# Reshaping a minibinder against a Flavobacteriales DUF1566 protein

The starting design is a 63-residue helical minibinder that lies across strands and loops of its target, a DUF1566 domain-containing protein from Flavobacteriales. All structures and binding outcomes here are computed, and none is measured.

Target sequence: MLSLLLKCITMKKLFYLFLVFGLFACSSDSGGGLAIGDSYQGGIIFYLDGFGGGLIAAPSEQSTGAKWGCQGTVITGADGTAIGTGNQNTIDIEAGCTTAGTAADICANLTLGGYSDWFLPSKDELNQMYLNKTVIGGFTEYYYWSSTEADNGPAWGQGFSSGGQASYDKDTTGLVRAVRAF

Starting binder sequence: NEILKEILEFLYDIDLFLAQIITKIRESDDLDDDDKKKIISIIKSIMKIVFKLIEIVEELLSQ

Predicted structure:
């Protein structure tokens, strides 16, 4: 339904709707038919890269409380902030912090929907989850861990009430929601 | 109950705000390390109290 609300939308937004609609109708074989909010591969799509890939969130949170782990230790390689860096950050945390039950460890050990390549989202991947939190659903309004280290003491997290990001001490308890790339 | 849920969400926002203050203090070029440690220690003590309140409200909501 096109309403008078579309008059406030620039031609750019209407153009995007038209492009997505046209590509959706024509894209039978090139990664077509995927949309934000779709159930896919055991999760919910919250990011599309424009080339047939994207990110899915696990359908529920993986912990109501976990530490980031290894307070006081710099984790070599867990420094990616951008979309696309959370998987490598998670691998590097697992290599540099052998404590069981950390936020990254919970994601790395997850088998869900027939997949075992779940990871802790990077700072910017977590922000994409926040921007789509209503579509994904099932978030608690407390802070979630990212896989992005801030320093030897803190790591980045995001509050899901107002969306603010902050560096929290690695030995504090935050929430965990795993993601996958596809 | 809705009042307890509203209190809990407010406590979550206070926790985030305090964490953001600590983040800005850590990133400051204007404070020396001793002053940063002192201010952060006080804010963390407040956050421990906030977390205790969160635990109480969560327990009340689970009944």
């Amino acid at each position: 339904m096109l309403s008078l609300l579309l008059k406030c939308i620039t031609m750019k937004k209407l153009f995007y709707l038209f492009l997505v609609f046209g590509l959706f109708a024509c894209s039978s074989d090139s990664g077509g038919g995927l949309a934000i909010g779709d159930s896919y591969q055991g999760g919910i799509i919250f990011y599309l890269d424009g080339f047939g890939g994207g990110l899915i969130a696990a359908p529920s949170e993986q912990s109501t409380g976990a530490k980031w782990g290894c307070q006081g230790t710099v984790i070599t390689g867990a420094d990616g902030t951008a979309i696309g860096t959370g998987n490598q950050n998670t691998i590097d945390i697992e290599a540099g912090c052998t404590t069981a039950g950390t936020a990254a460890d919970i994601c790395a050990n997850l088998t869900l929907g027939g997949y075992s390549d779940w990871f802790l989202p990077s700072k910017d991947e977590l922000n994409q989850m926040y921007l789509n939190k209503t579509v994904i659903g099932g978030f608690t309004e407390y802070y979630y861990w990212s896989s992005t280290e801030a320093d030897n003491g803190p790591a980045w997290g995001q509050g899901f009430s107002s969306g603010g990001q902050a560096s929290y001490d690695k030995d504090t308890t935050g929430l965990v929601r795993a993601v996958r790339a596809f | 109950n809705e009042i307890l849920k509203e209190i809990l969400e407010f406590l979550y926002d206070i926790d985030l705000f305090l964490a953001q203050i600590i983040t800005k203090i850590r990133e400051s070029d204007d404070l020396d390390d001793d002053d940063k440690k002192k201010i952060i220690s006080i804010i963390k003590s407040i956050m421990k109290i906030v977390f205790k309140l969160i635990e109480i409200v969560e327990e009340l909501l689970s009944q």

Helix 1 of the binder makes most of the contacts. Its Tyr12, Asp13 and Asp15 meet target loop residues Glu141, Tyr142 and Ser161. Further along, its Leu16, Ala19, Thr23 and Arg26 lie over strands bearing target Gly164, Tyr168, Trp156 and Ser167. Binder Arg26 and Lys44, the latter on helix 2, form salt bridges with target Asp169.

Each variant is built from and compared with the baseline, the best design so far. Mutations are always in the binder.

## 1. Positions 15 and 20

Q: What happens when helix 1 takes Asp15 to Pro and Gln20 to Met?

A: The variant is predicted to bind far worse and is set aside. Asp15 hydrogen-bonds to and rests against target Tyr142, while Gln20 grazes target Gly164 to Ala166. The variant cannot be placed reliably on the target. Proline lacks Asp's carboxylate and can distort a helix, making it a plausible cause, but the mutations are not separated.

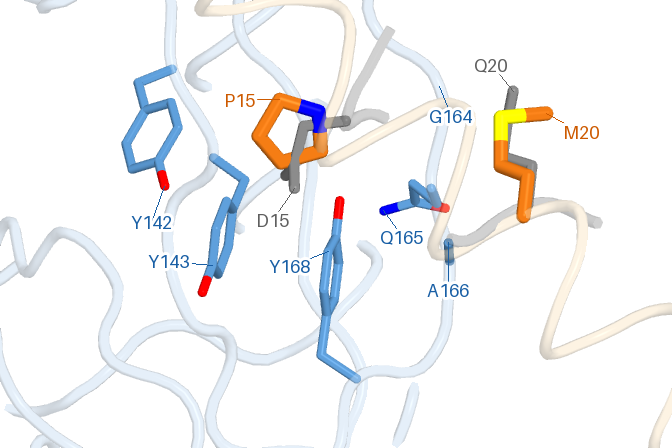
Asp15 to Pro and Gln20 to Met near target Tyr142 and Gly164 to Ala166, with old side chains gray, new ones orange and target residues blue. Only one of the repeated predictions is pictured each time, with dashes for its possible hydrogen bonds; the discussion ignores those that don't recur across predictions.

## 2. Position 27

Q: How does Glu27 to Asp, which shortens an acidic side chain on helix 1, fare?

A: It is predicted to be strongly deleterious, so the baseline stands. Glu27 brushes target Trp156, and Asp27 loses that touch. Binder Gln20 settles against target Ala166, but binder Asp15 lets go of target Tyr142, and binder Arg26 loses its hydrogen bond to the backbone of target Ser167. These losses suggest a small shift of the whole helix.

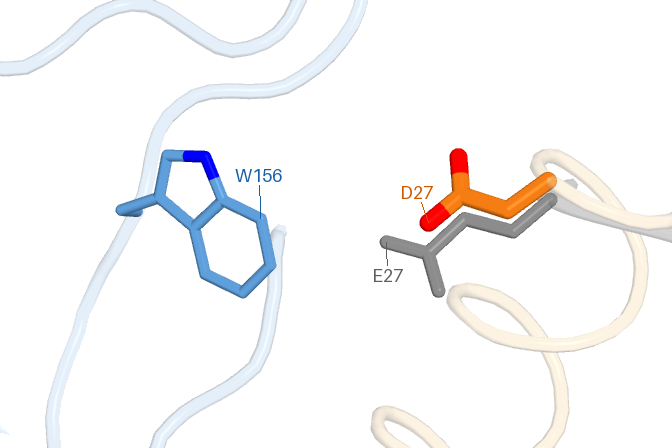
Glu27 to Asp beside target Trp156.

## 3. Position 27

Q: What about Glu27 to Asn, both shorter and uncharged?

A: This too is predicted to bind worse and is dropped. Asn27 likewise fails to hold contact with target Trp156. Since both shorter residues suffer, charged or not, length may matter here, though so light a contact hardly explains the penalties.

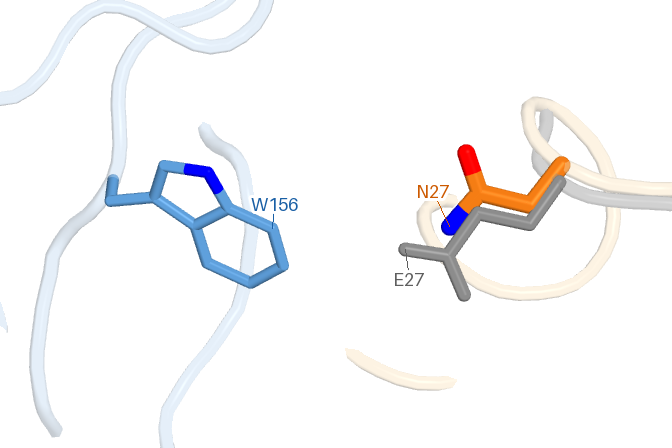
Glu27 to Asn beside target Trp156.

## 4. Positions 9, 13, 16 and 19

Q: What follows from Glu9 to Asp, Asp13 to Ile, Leu16 to Met and Ala19 to Tyr, all on helix 1?

A: The set is predicted to be highly damaging and is discarded. The original residues respectively skim target Glu141, hydrogen-bond to target Ser161, cover target Gly164 and lean on target Tyr168. No trustworthy binding arrangement emerges for the variant. Isoleucine cannot supply Asp13's hydrogen bond, and tyrosine may crowd position 19, but no single mutation can be blamed.

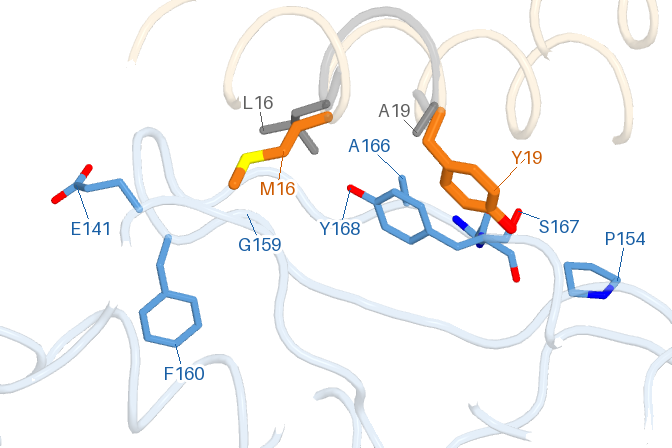
Leu16 to Met and Ala19 to Tyr near target Gly159, Phe160 and Tyr168, with the variant laid onto the earlier design's pose.

## 5. Positions 12 and 23

Q: How does helix 1 respond to Tyr12 to Glu together with Thr23 to Asn?

A: Binding is predicted to be much worse, and neither mutation is kept. Tyr12 lies against target Glu141 and Tyr142, while Thr23 meets target Trp156 and hydrogen-bonds to target Ser167. The variant's placement is uncertain. Trading an aromatic ring for a negative charge beside target Glu141 could be costly, as could reshaping residue 23.

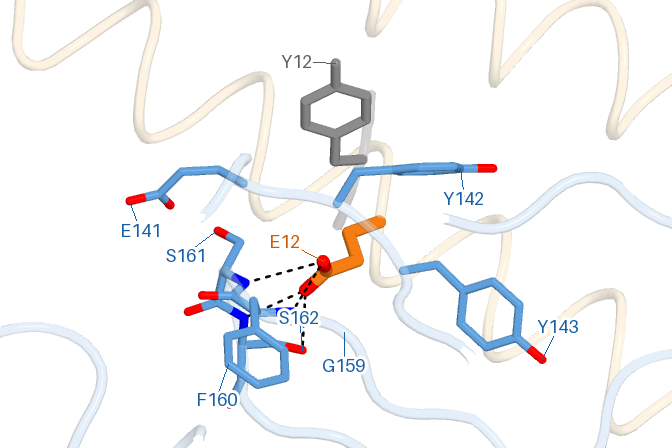
Tyr12 to Glu near target Glu141, Tyr142 and Tyr143.

## 6. Position 51

Q: What does Phe51 to Arg do on helix 2?

A: It is predicted to be beneficial and becomes the new baseline. Phe51 only grazes target Tyr142, whereas the long, flexible arginine also brushes target Tyr168 and Thr172. Binder Ile54 now rests on target Tyr142. Removing the rigid ring may let helix 2 sit more snugly.

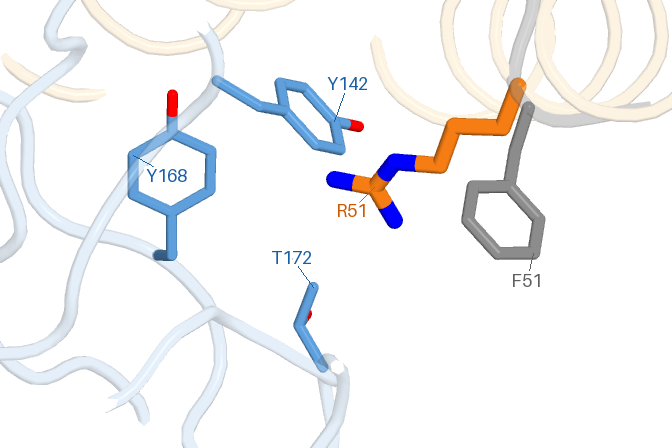
Phe51 to Arg near target Tyr142, Tyr168 and Thr172.

## 7. Positions 19 and 44

Q: What comes of pairing Ala19 to Gly on helix 1 with Lys44 to Val on helix 2?

A: The pair is predicted to be deleterious and is not adopted. Without alanine's methyl group, residue 19 only skims target Ala166 and Tyr168, and valine gives up Lys44's salt bridge to target Asp169. Target Tyr168 gains hydrogen bonds from binder Asp15 and contact with binder Met47, apparently too little compensation. Either mutation could be responsible.

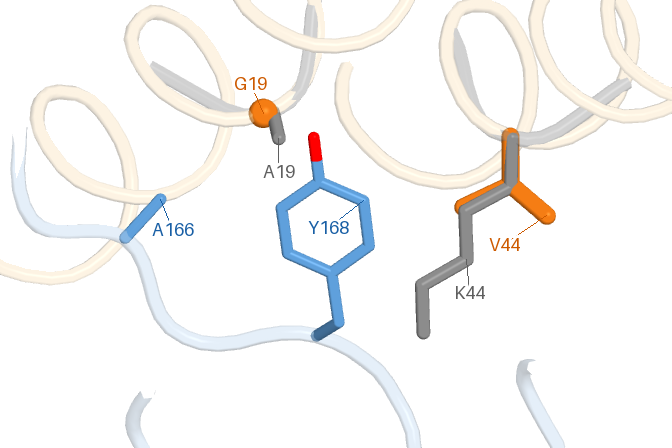
Ala19 to Gly and Lys44 to Val, with target Ala166 and Tyr168 drawn and the old binder laid onto the new pose.

## 8. Positions 9 and 20

Q: How do Glu9 to Val and Gln20 to Ile, both on helix 1, work together?

A: The variant is predicted to bind better, and both mutations carry forward. In the outgoing baseline, Glu9 presses against target Glu141 and Gln20 hydrogen-bonds to the backbone of target Gln165. Val9 only brushes target Glu141 and Ser161, and Ile20 sits lightly over target Gly164 to Ala166. These lighter contacts do not explain the gain, though removing a negative charge beside target Glu141 might contribute.

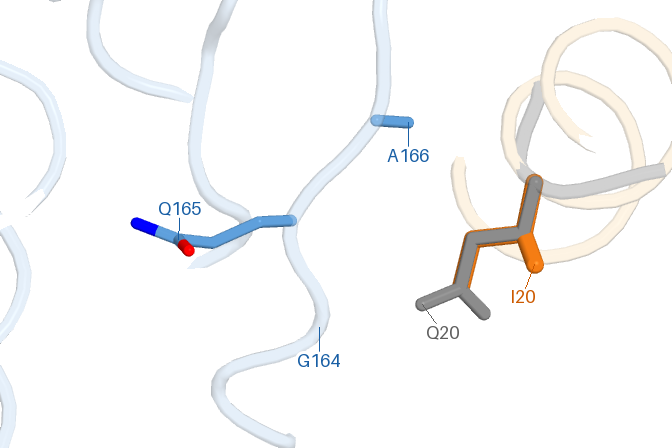
Gln20 to Ile beside target Gly164, Gln165 and Ala166.

## 9. Position 23

Q: What is the effect of Thr23 to Ser, which removes a methyl group from helix 1?

A: The mutation is predicted to be damaging, so threonine stays. Serine keeps the hydrogen bonds to target Ser167 but loses contact with target Trp156, and binder Arg26 loses its bond to the side chain of target Ser167. Binder Asp15 and Leu16 gain contacts with target Tyr168 and Tyr143, respectively. Threonine probably suits this spot because it offers a hydroxyl to the serine and a methyl to the tryptophan.

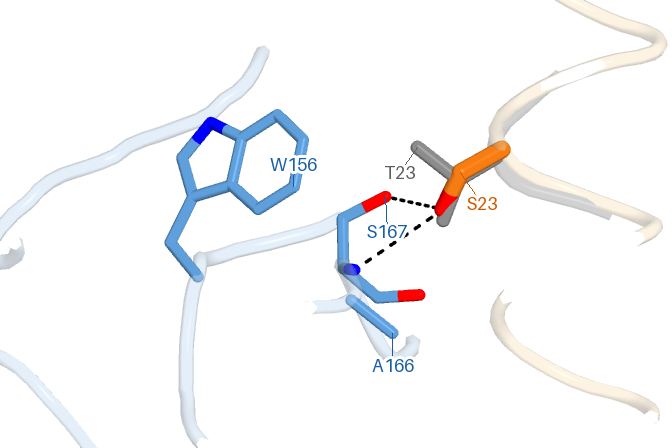
Thr23 to Ser near target Trp156, Ala166 and Ser167.

## 10. Positions 34, 42, 47 and 51

Q: What happens when helix 2 takes Asp34 to Glu, Ile42 to Glu, Met47 to Arg and Arg51 to Val?

A: The combination is predicted to be advantageous and becomes the baseline. Residues 34 and 42 make no lasting contact with the target before or after. Arg47 lies against target Tyr168, which Met47 does not engage, while Val51 retains only a light touch on target Tyr142. Binder Asp13 adds a hydrogen bond to target Ser162. Arginine's flat, charged tip suits aromatic rings, but this variant alone cannot assign credit.

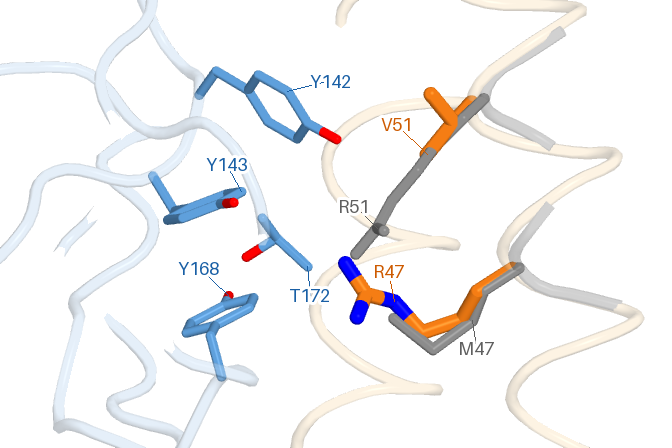
Arg51 to Val and Met47 to Arg near target Tyr142, Tyr143, Tyr168 and Thr172.

## 11. Positions 15, 20, 26 and 27

Q: How does helix 1 fare with Asp15 to Ser, Ile20 to Lys, Arg26 to Met and Glu27 to Gln?

A: Far worse binding is predicted, and the baseline is unchanged. The binder sits differently, with none of the new residues holding on to the target. Asp15's bond to target Tyr142 is gone, as are Arg26's contact with target Pro154, hydrogen bonds to target Ser167 and salt bridge to target Asp169. Methionine cannot replace those polar interactions, a likely but unisolated part of the loss.

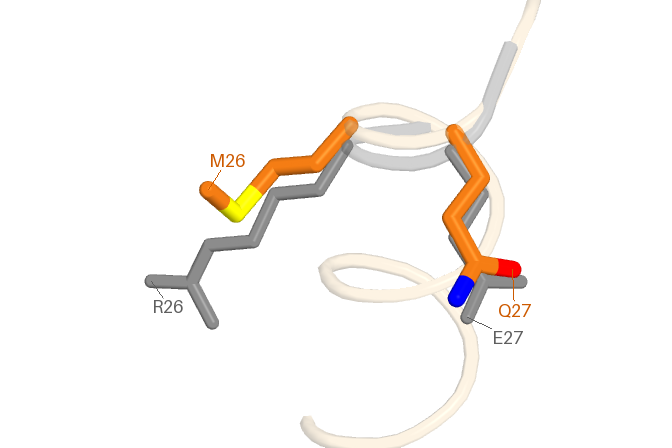
Arg26 to Met and Glu27 to Gln, with the old binder laid onto the new pose and no target residue close enough to draw.

## 12. Position 47

Q: What does Arg47 to Met, restoring the original helix 2 residue, do on its own?

A: The reversal is predicted to bind worse, so arginine remains. The contact with target Tyr168 disappears with methionine. This single mutation shows that Arg47 helps in the model, plausibly through attraction between its positive charge and the aromatic ring.

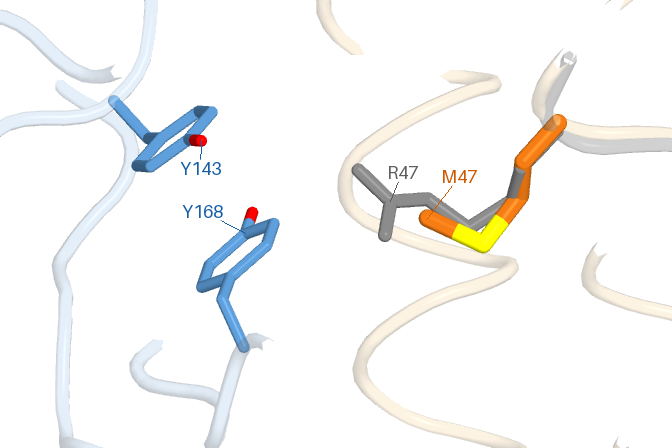
Arg47 to Met near target Tyr143 and Tyr168.

## 13. Positions 19 and 24

Q: What results from Ala19 to Gln and Lys24 to Asn on helix 1?

A: The pair is predicted to be neutral and is not carried forward. Gln19 keeps alanine's contact with target Tyr168, reaches target Ala166 and hydrogen-bonds to the backbone of target Ser167. However, binder Arg47 loses target Tyr168, so gain and loss may cancel. Neither Lys24 nor Asn24 engages the target.

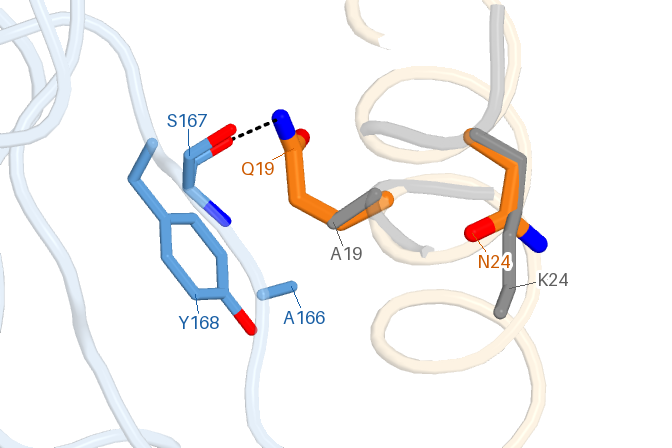
Ala19 to Gln and Lys24 to Asn, with target Ala166, Ser167 and Tyr168 drawn.

## 14. Position 10

Q: How does Phe10 to Ser, replacing a large ring on helix 1 with a small polar group, fare?

A: It is predicted to be tolerated, with no real gain, and the baseline keeps phenylalanine. Neither side chain makes lasting contact with the target, which probably explains the indifference.

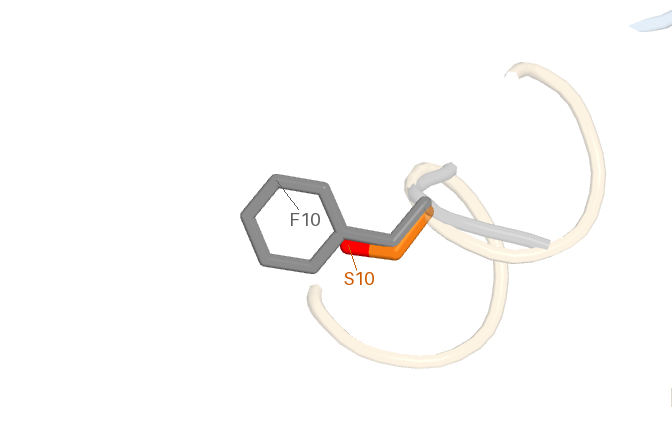
Phe10 to Ser, with no target residue close enough to draw.

## 15. Positions 12, 15, 23 and 26

Q: What do Tyr12 to His, Asp15 to Leu, Thr23 to Ile and Arg26 to Lys do to helix 1?

A: Together they are predicted to be severely deleterious and are rejected. The binder adopts another orientation. His12 trades target Glu141 for target Tyr143, stays against target Tyr142 and hydrogen-bonds to target Tyr168. Leu15 loses target Tyr142 and merely skims target Glu141 and Ser161. Ile23 and Lys26 leave the strands, abandoning target Trp156, Ser167 and Asp169. Keeping a positive charge at position 26 is not enough amid these other changes.

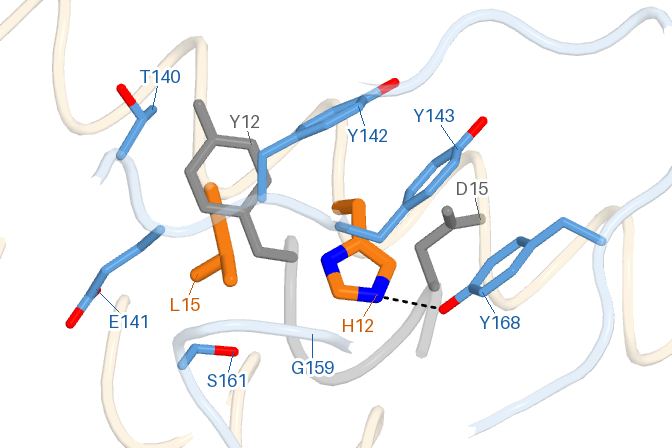
Tyr12 to His and Asp15 to Leu near target Glu141, Tyr142, Tyr143, Ser161 and Tyr168.

## 16. Positions 10 and 19

Q: What happens when Phe10 to Ser and Ala19 to Gln are combined on helix 1?

A: The variant is predicted to bind about as well as the baseline, which stays. Residue 10 remains out of contact. Gln19 again adds target Ala166 and the backbone of target Ser167 to its contact with target Tyr168, and binder Thr23 also meets target Ala166. Binder Arg47 again loses target Tyr168, suggesting that it and Gln19 compete for space around the ring.

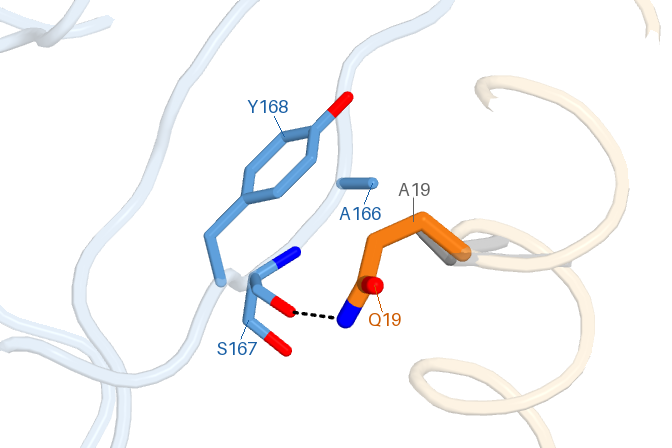
Ala19 to Gln beside target Ala166, Ser167 and Tyr168.

## The final design and what the target wants

The best design is variant 10, which is predicted to bind far better than the start, with a confidently modelled interface. Overall it carries Glu9 to Val, Gln20 to Ile, Asp34 to Glu, Ile42 to Glu, Met47 to Arg and Phe51 to Val.

Final binder sequence: NEILKEILVFLYDIDLFLAIIITKIRESDDLDDEDKKKIISEIKSIRKIVVKLIEIVEELLSQ

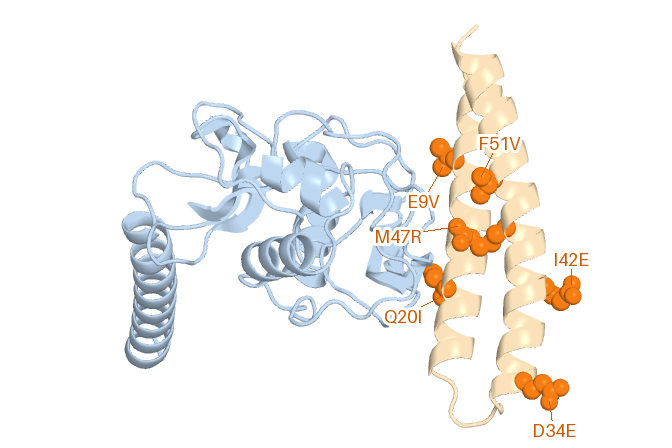
The final complex, with the target pale blue, the binder pale orange and side chains that differ from the start as orange spheres.

The predictions favor preserving the contact face of binder helix 1. At the target's loops, that means aromatic Tyr12 against Glu141 and Tyr142, with Asp13 and Asp15 as hydrogen-bond partners for Ser161, Ser162 and Tyr142. Over the target's strands, it means nonpolar Leu16 on Gly159 and Gly164, Ala19 or Gln19 at Tyr168, Thr23 spanning Trp156 and Ser167, and Arg26 reaching Ser167 and Asp169. Of these, only Thr23 is tested alone, so the others rest on contacts and grouped mutations.

On binder helix 2, the predictions favor Arg47 against target Tyr168, supported by Lys44 at target Asp169 and nonpolar Ile54 on target Tyr142. Binder position 10 tolerates serine. The predictions argue against shortening binder Glu27, trimming Thr23 to serine, returning Arg47 to methionine, or replacing several of helix 1's main contact residues at once.